How does a protein grip a patch that is oily in the middle and charged around the edge? The site on this target, a bacterial plasmid stabilization system protein, combines aromatic and aliphatic side chains with a glutamate, arginines and exposed loop backbone. A binder has to cover the nonpolar surface while finding partners for any polar groups it takes out of water.

The target sequence: MVIYRTDDFLHDVEKLPTEAKRLLKKQEAIFIKSWLDPRLHVKKLKGFEGVYSIRITRRYRVLFYFRAKDAVFFAVGHRKEIYKRK

The starting binder, a nanobody: QVQLVESGGGLVQAGGSLRLSCAASGRDFRFMSMGWFRQAPGKEREFVAAIIVVDGSTYYADSVKGRFTISRDNAKNTVYLQMNSLKPEDTAVYYCAASNSVAYPRLTPSTVNYWGQGTQVTVSS

Predicted starting complex, target first:
């Protein structure tokens, strides 16, 4: 499995606290081995099909969807803000 | 509560160009597939083009590849269809479409959740 990261995702990463950036790398390594690993706390986004979240910390989430066999990470941020329309 | 509003249709001579717009409101369209269908008189609604809004991936019907381009402006919540080298057989009502799913990026009528009212495109010889 390959993780593709959108430009918007990369810009989001730059804004993360240092600890969240470190934990993001840990969670990405887990994701590549098994995206259903319980440590990721995978959830489907309610009201949409094919969009998922994973937990980075208590407060931070990654949003992704699948494209064929690979994942597309398109947002990361605080759970209170990440679902807001930009 | 979701609204899709098309504009930009009209009459054009063969070989000409038109640009359709679809302004979207009422939902976060980052998590959606959007696109265009068309329906000529006496025919079924057919797929034209789609875009996955979050990453800009595009899909086209074979009949329009190389002539039509779908694009997005996320700041305006708008999807565009640039139609070049228009032919009389492109004459139809064009419908904006949106799906709550990115799992089916090539839209079908059964996966579409929201339709616009349509805009007429007429291509004269």

All structures and binding effects described here are computed, and none is measured. Residues are numbered sequentially along each chain, without an antibody numbering scheme. Each variant is made from the baseline, the best design so far, and compared with it.

At the start, the binder's CDR1 loop sets Phe31 against target Leu45, Phe48, Val51, Leu63 and Phe74. CDR2 meets target Tyr65 and Arg67, and CDR3 runs along the target loop that carries Glu49.

## Tryptophan at 55

Once aspartate 55 is changed to tryptophan, the nanobody becomes a weaker binder in the prediction. In CDR2, Asp55 forms a salt bridge with target Arg67 and both hydrogen-bonds to and rests against target Tyr65. The variant cannot be placed reliably, perhaps because a bulky, neutral ring cannot replace that charge pairing. Asp55 stays.

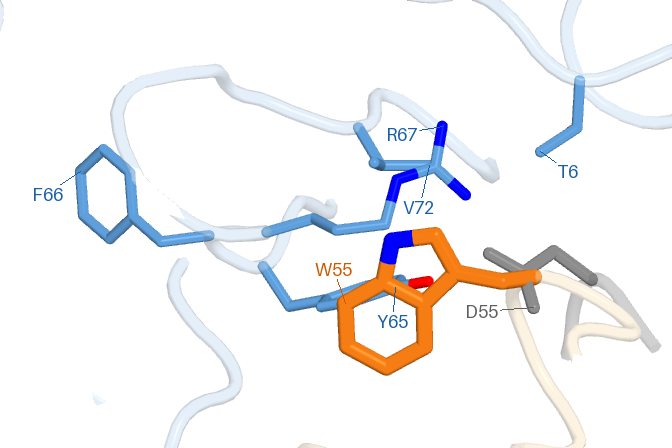
Aspartate 55 (gray) to tryptophan (orange), overlaid on the baseline pose, with target residues including Tyr65 and Arg67 in blue. Only one of the repeated predictions is pictured each time, with dashes for its possible hydrogen bonds; the text goes by what most predictions agree on, which may be fewer bonds.

## Tyrosine at 29

With phenylalanine 29 changed to tyrosine, predicted binding rises. The old CDR1 ring only grazes target Arg85, and the new one only grazes target Lys86, but the pose shifts. Binder Met32 gains contact with target Val51 and Phe74. Binder Arg30 takes over from Arg27 against target Phe48, giving up hydrogen bonds to the backbone of target Ile82 and Lys84. The benefit may therefore be indirect, through better coverage of the nonpolar patch. This variant becomes the baseline.

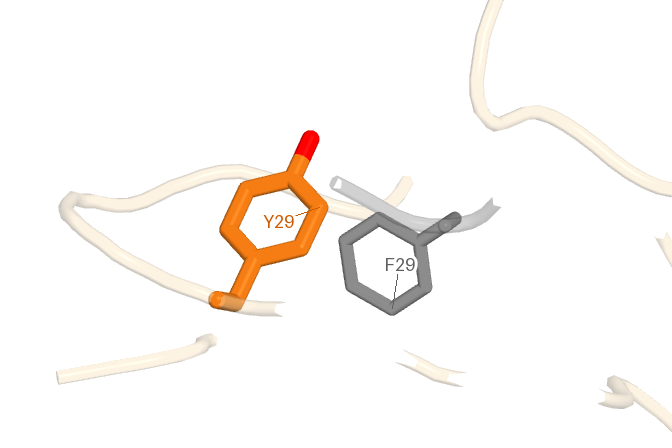
Phenylalanine 29 to tyrosine, overlaid in the new pose, with no target residue near enough to draw.

## Aspartate at 101

Following the substitution of serine 101 to aspartate, the modelled complex shows severely impaired binding. Ser101 in CDR3 touches target Glu49 and hydrogen-bonds to it. Aspartate would bring one negative charge up to another, which may be part of why no dependable pose emerges. The baseline keeps serine.

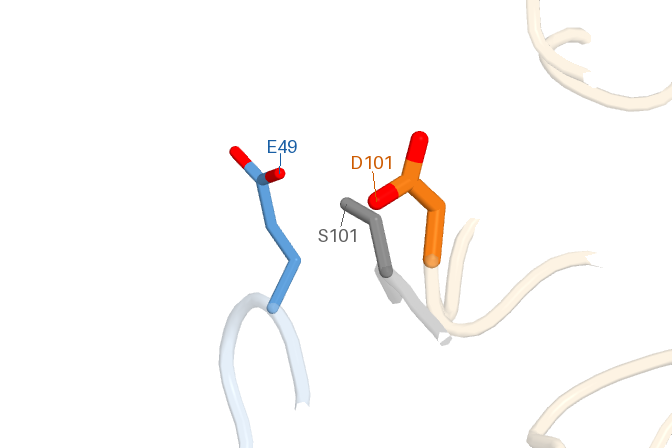
Serine 101 to aspartate, beside target Glu49.

## Asparagine at 101

Changing serine 101 to asparagine leaves the nanobody a weaker predicted binder. Its placement is again uncertain, although asparagine is neutral. Charge alone thus cannot explain both results, and serine's small size probably matters next to target Glu49. Ser101 is retained.

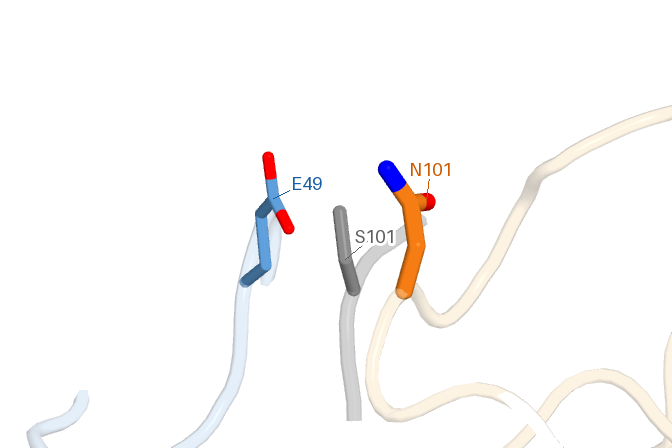
Serine 101 to asparagine, beside target Glu49.

## Histidine at 111

If threonine 111 is changed to histidine, the target is expected to find the binder a tighter partner. Thr111 in CDR3 hardly reaches target Glu49, whereas histidine hydrogen-bonds to it. The longer side chain appears to bring a donor within range of the carboxylate. His111 joins Tyr29 in the baseline.

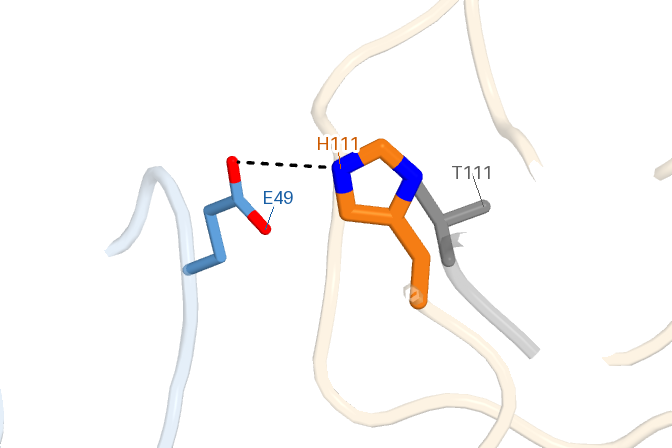
Threonine 111 to histidine, with target Glu49.

## Isoleucine at 102

Once valine 102 is changed to isoleucine, the binder is predicted to be neither much tighter nor much weaker. Both CDR3 residues form a backbone-to-backbone hydrogen bond with target Glu49 and lean on target Tyr65. Isoleucine trades contact with target Gly50 for Val51, and binder Arg30 picks up target Arg85. The extra carbon seems to fit without adding much, so Val102 stays.

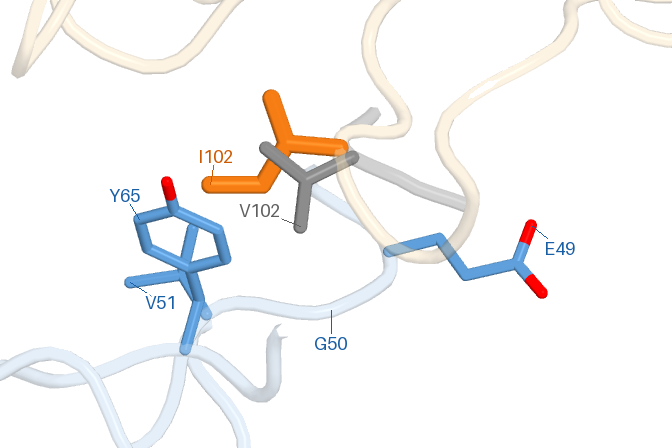
Valine 102 to isoleucine, among target Glu49, Gly50, Val51 and Tyr65.

## Methionine at 29

With tyrosine 29 changed to methionine, computed binding falls sharply. Tyrosine's faint contact with target Lys86 disappears, and binder Asn100 loses its packing against target Phe48. Yet other contacts appear, including binder Arg27 with target Phe48 and binder Phe31 with target Val51, so the contacts do not explain so large a loss. Tyr29 remains.

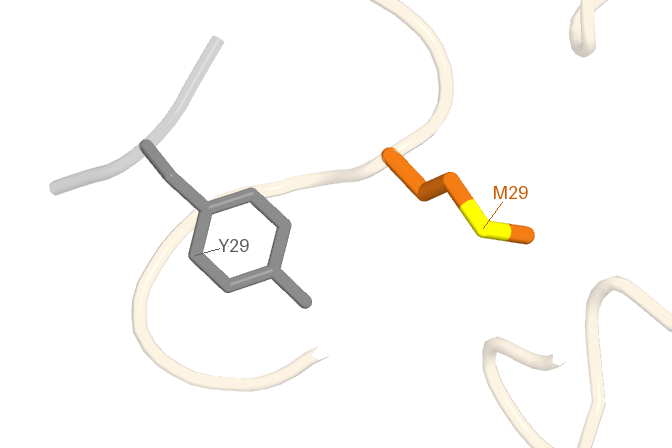
Tyrosine 29 to methionine, overlaid in the new pose, with no target residue in drawing range.

## Serine at 100

Following the substitution of asparagine 100 to serine, the complex shows essentially unchanged predicted binding. Asn100 in CDR3 lies against target Phe48, pairs its backbone with that of target Glu49, and hydrogen-bonds to the backbone of target Gly47. Serine keeps the first two interactions, while binder Arg30 gains contact with target Arg85. The bond to Gly47 looks dispensable, but the baseline keeps Asn100.

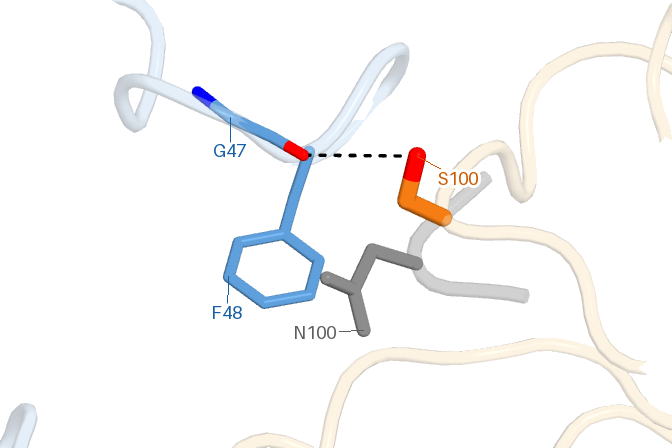
Asparagine 100 to serine, beside target Gly47 and Phe48.

## Glycine at 100

Changing asparagine 100 to glycine leaves a weaker binder in the model. Packing and hydrogen bonds at this position give way to glancing contact with target Gly47, Phe48, Glu49 and Val51. Without a side chain, the loop may be too flexible to hold its backbone pairing. The substitution is dropped.

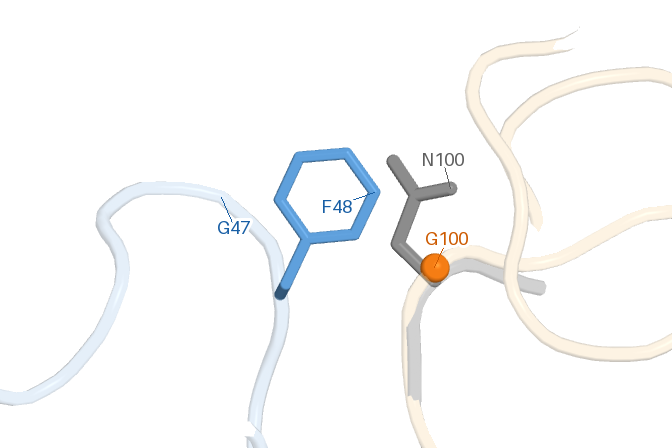
Asparagine 100 to glycine, beside target Gly47 and Phe48.

## Threonine at 59

If tyrosine 59 is changed to threonine, the target is predicted to find the binder much the same partner. Tyr59 in CDR2 only brushes target Arg67, and threonine makes no lasting contact, suggesting a peripheral position. Binder Arg30 and Phe31 gain contacts with target Arg85 and Val51, respectively, to no clear benefit. Tyr59 stays.

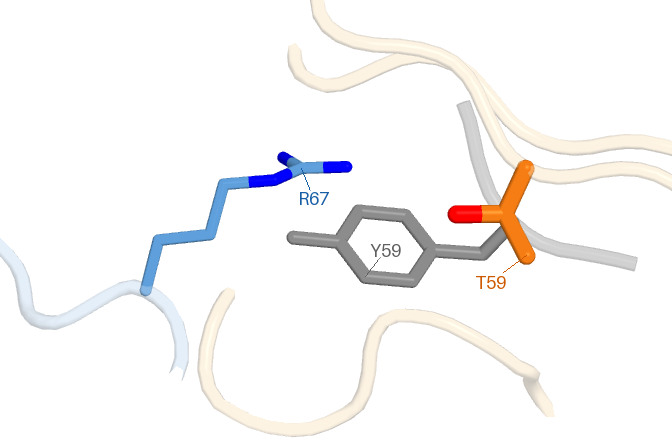
Tyrosine 59 to threonine, near target Arg67.

## Phenylalanine at 100

Once asparagine 100 is changed to phenylalanine, the nanobody becomes a far weaker predicted binder. Like serine, phenylalanine keeps the contact with target Phe48 and the backbone bond to target Glu49 but loses the bond to target Gly47. Since serine is tolerated, that loss cannot be the whole cause, and the ring's bulk or nonpolar character may be responsible. The baseline is unchanged.

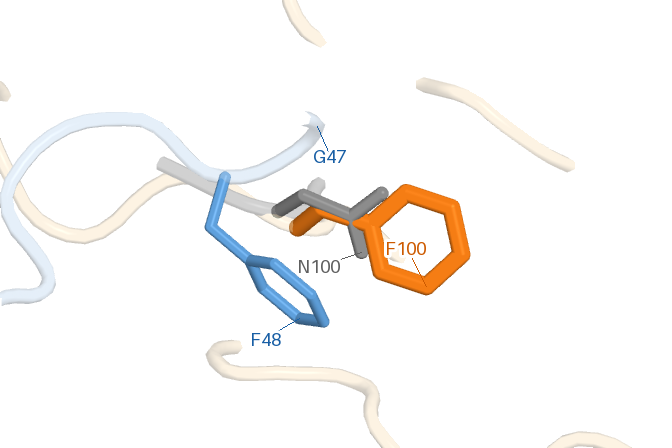
Asparagine 100 to phenylalanine, beside target Gly47 and Phe48.

## Aspartate at 30

With arginine 30 changed to aspartate, modelled binding falls steeply. In the baseline, this CDR1 arginine lies along target Lys86 and hydrogen-bonds to its backbone. The variant adopts a different pose, with the Asp30 backbone bonded to target Lys25. A short, acidic side chain apparently cannot support the earlier arrangement, so Arg30 is kept.

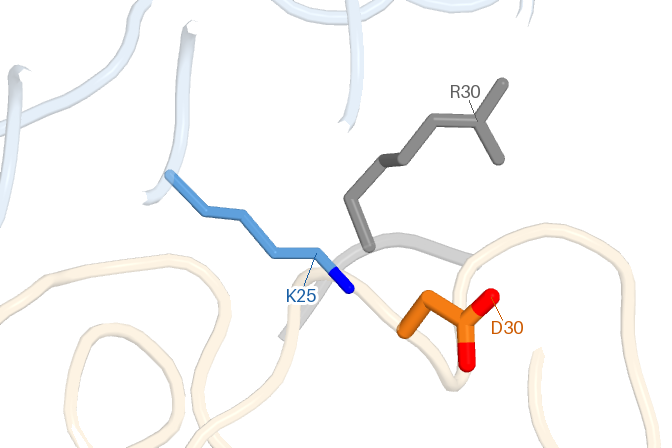
Arginine 30 to aspartate, overlaid in the new pose, with target Lys25.

## Valine at 100

Following the substitution of asparagine 100 to valine, the computed complex shows greatly impaired binding. Valine retains the same contacts with target Phe48 and Glu49 as serine, so these do not explain the difference. Taken together, the variants suggest that this position needs a side chain, and a compact, polar one. Asn100 stays.

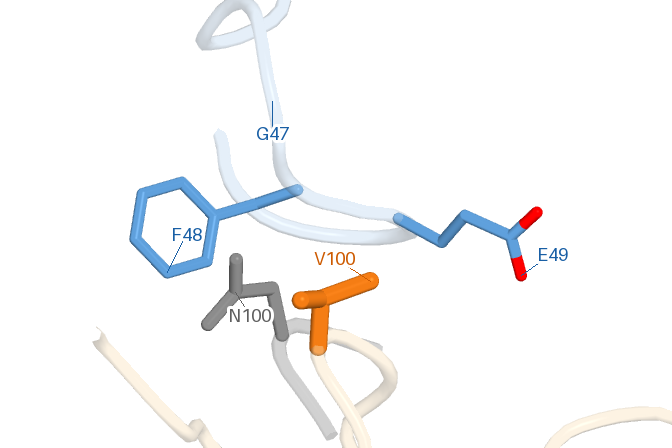
Asparagine 100 to valine, with target Gly47, Phe48 and Glu49.

## Glycine at 31

Changing phenylalanine 31 to glycine leaves a much weaker predicted binder. Phe31 has no consistent target contact in this baseline, although it covers the nonpolar patch in the starting design. Without it, no reliable pose is found. The ring may supply hydrophobic surface, support the shape of CDR1, or both, and it is retained.

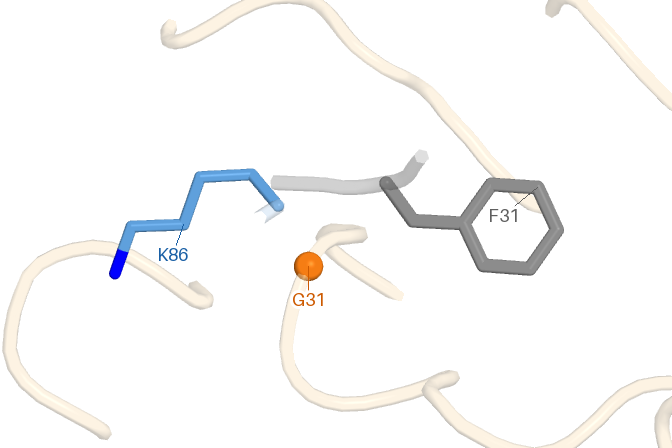
Phenylalanine 31 to glycine, overlaid on the baseline pose, with target Lys86.

## Phenylalanine at 29

If tyrosine 29 is returned to phenylalanine, the target is expected to find the binder a far looser partner. Locally, only a light touch on target Lys86 is lost. Farther away, binder Asp55 and Ser57 lose their salt bridge and hydrogen bond to target Arg67, and binder Asn100 leaves target Phe48. New packing by binder Arg30 and Val102 does not compensate. The hydroxyl seems to influence how the whole binder sits, and Tyr29 stays.

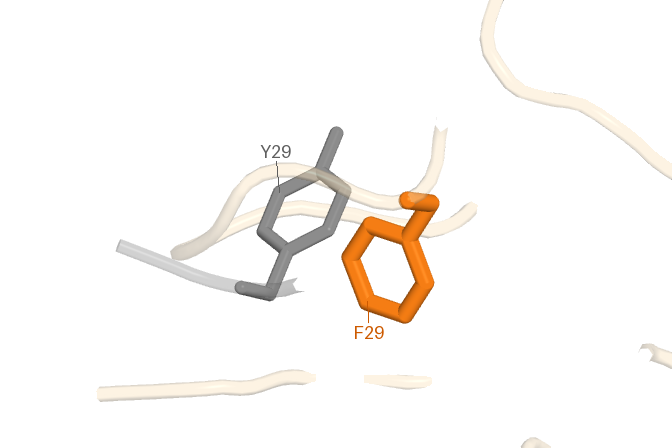
Tyrosine 29 to phenylalanine, overlaid in the new pose, with no target residue close enough to show.

## Asparagine at 55

Once aspartate 55 is changed to asparagine, the modelled binder becomes much weaker. The contacts with target Tyr65 and Arg67 give way to an uncertain pose. Asparagine has nearly the shape of aspartate but, like tryptophan, lacks its charge, which points to the salt bridge as the important feature. Asp55 is kept.

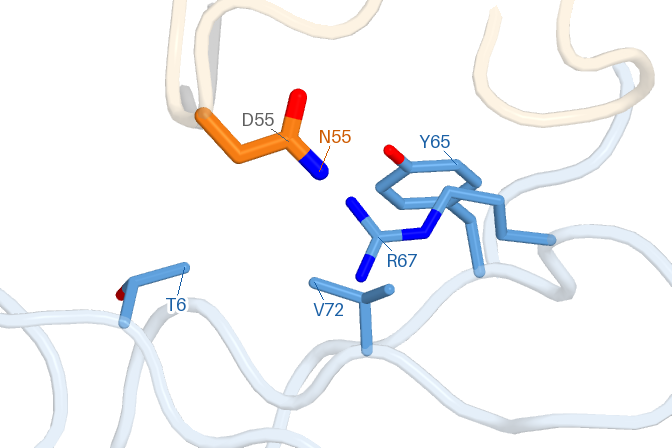
Aspartate 55 to asparagine, overlaid on the baseline pose, with target Thr6, Tyr65, Arg67 and Val72.

## Leucine at 52

With isoleucine 52 changed to leucine, predicted binding falls a long way. Either CDR2 residue touches target Tyr65, but with leucine, binder Asp55 no longer rests on that ring. Moving the side chain's branch point may disturb a close fit shared by neighbours. Ile52 remains.

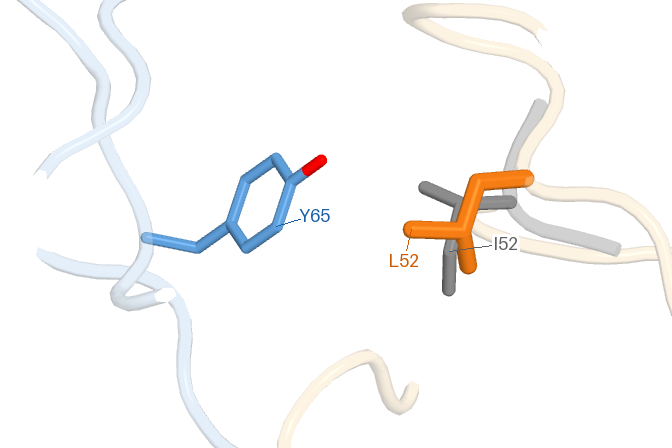
Isoleucine 52 to leucine, against target Tyr65.

## Isoleucine at 54

Following the substitution of valine 54 to isoleucine, the complex shows improved computed binding. Both CDR2 residues sit against target Tyr65 and Phe74, and the added carbon plausibly fills the space by these rings more fully. Binder Arg30 and Phe31 also gain contacts with target Arg85 and Val51, though the same gains bring no benefit in the Thr59 variant. Ile54 enters the baseline.

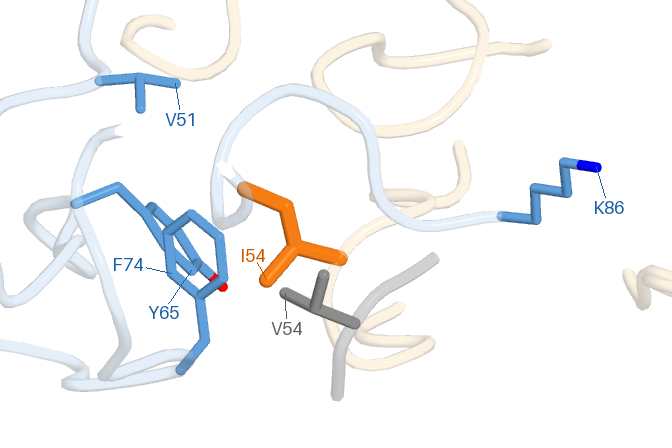
Valine 54 to isoleucine, among target Val51, Tyr65, Phe74 and Lys86.

## Tryptophan at 31

Changing phenylalanine 31 to tryptophan leaves a far weaker binder in the prediction. In this baseline, Phe31 nestles among target Leu45, Phe48, Val51, Leu63 and Phe74. Tryptophan exchanges target Val51 for Tyr83, while binder Arg30 loses its hydrogen bond to the backbone of target Ile82 and its proximity to the like-charged target Arg85. The larger ring probably fits the pocket poorly and displaces its neighbour. Phe31 stays.

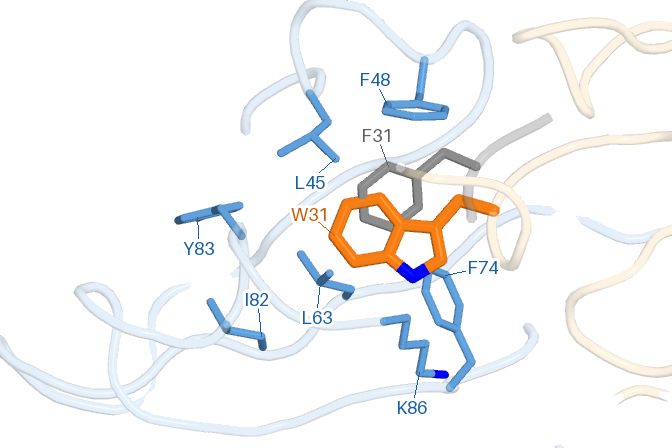
Phenylalanine 31 to tryptophan, with target residues including Leu45, Phe48, Leu63, Phe74 and Tyr83.

## What the target wants

The best design carries phenylalanine 29 to tyrosine, valine 54 to isoleucine and threonine 111 to histidine, and is predicted to bind far better than the start, with a confidently modelled interface.

Its sequence: QVQLVESGGGLVQAGGSLRLSCAASGRDYRFMSMGWFRQAPGKEREFVAAIIVIDGSTYYADSVKGRFTISRDNAKNTVYLQMNSLKPEDTAVYYCAASNSVAYPRLTPSHVNYWGQGTQVTVSS

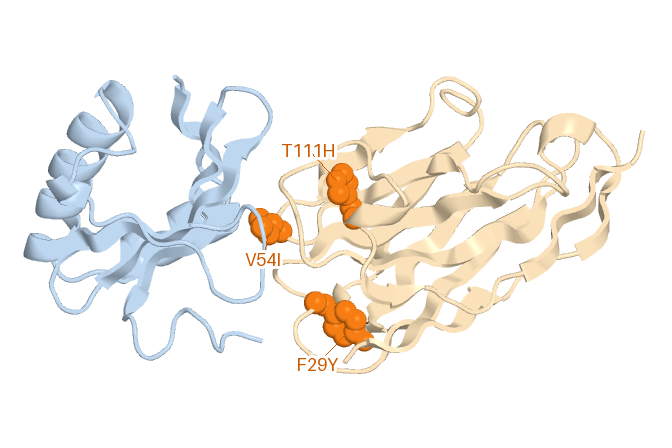
The final complex, with the target pale blue, the binder pale orange and the substituted side chains as orange spheres.

The predictions favor closely fitted hydrophobic side chains at the centre: binder Phe31 in the nonpolar pocket, Ile52 and Val102 on target Tyr65, and Ile54 across target Tyr65 and Phe74. At the edge, they favor binder Asp55 and Ser57 facing target Arg67, and binder Arg30 reaching the target backbone. CDR3 pairs its backbone with target Glu49 and does best with asparagine or serine at 100 and serine at 101.

Binder Tyr29 and His111 are also favored, although neither holds a steady contact in the final model, where binder Tyr104 hydrogen-bonds to target Glu49. The predictions argue against removing the charge at binder position 55, placing an acid at 30 or 101, or putting glycine or a hydrophobic residue at 100. They also warn that similar side chains need not be interchangeable, as with phenylalanine at 29, tryptophan at 31 and leucine at 52.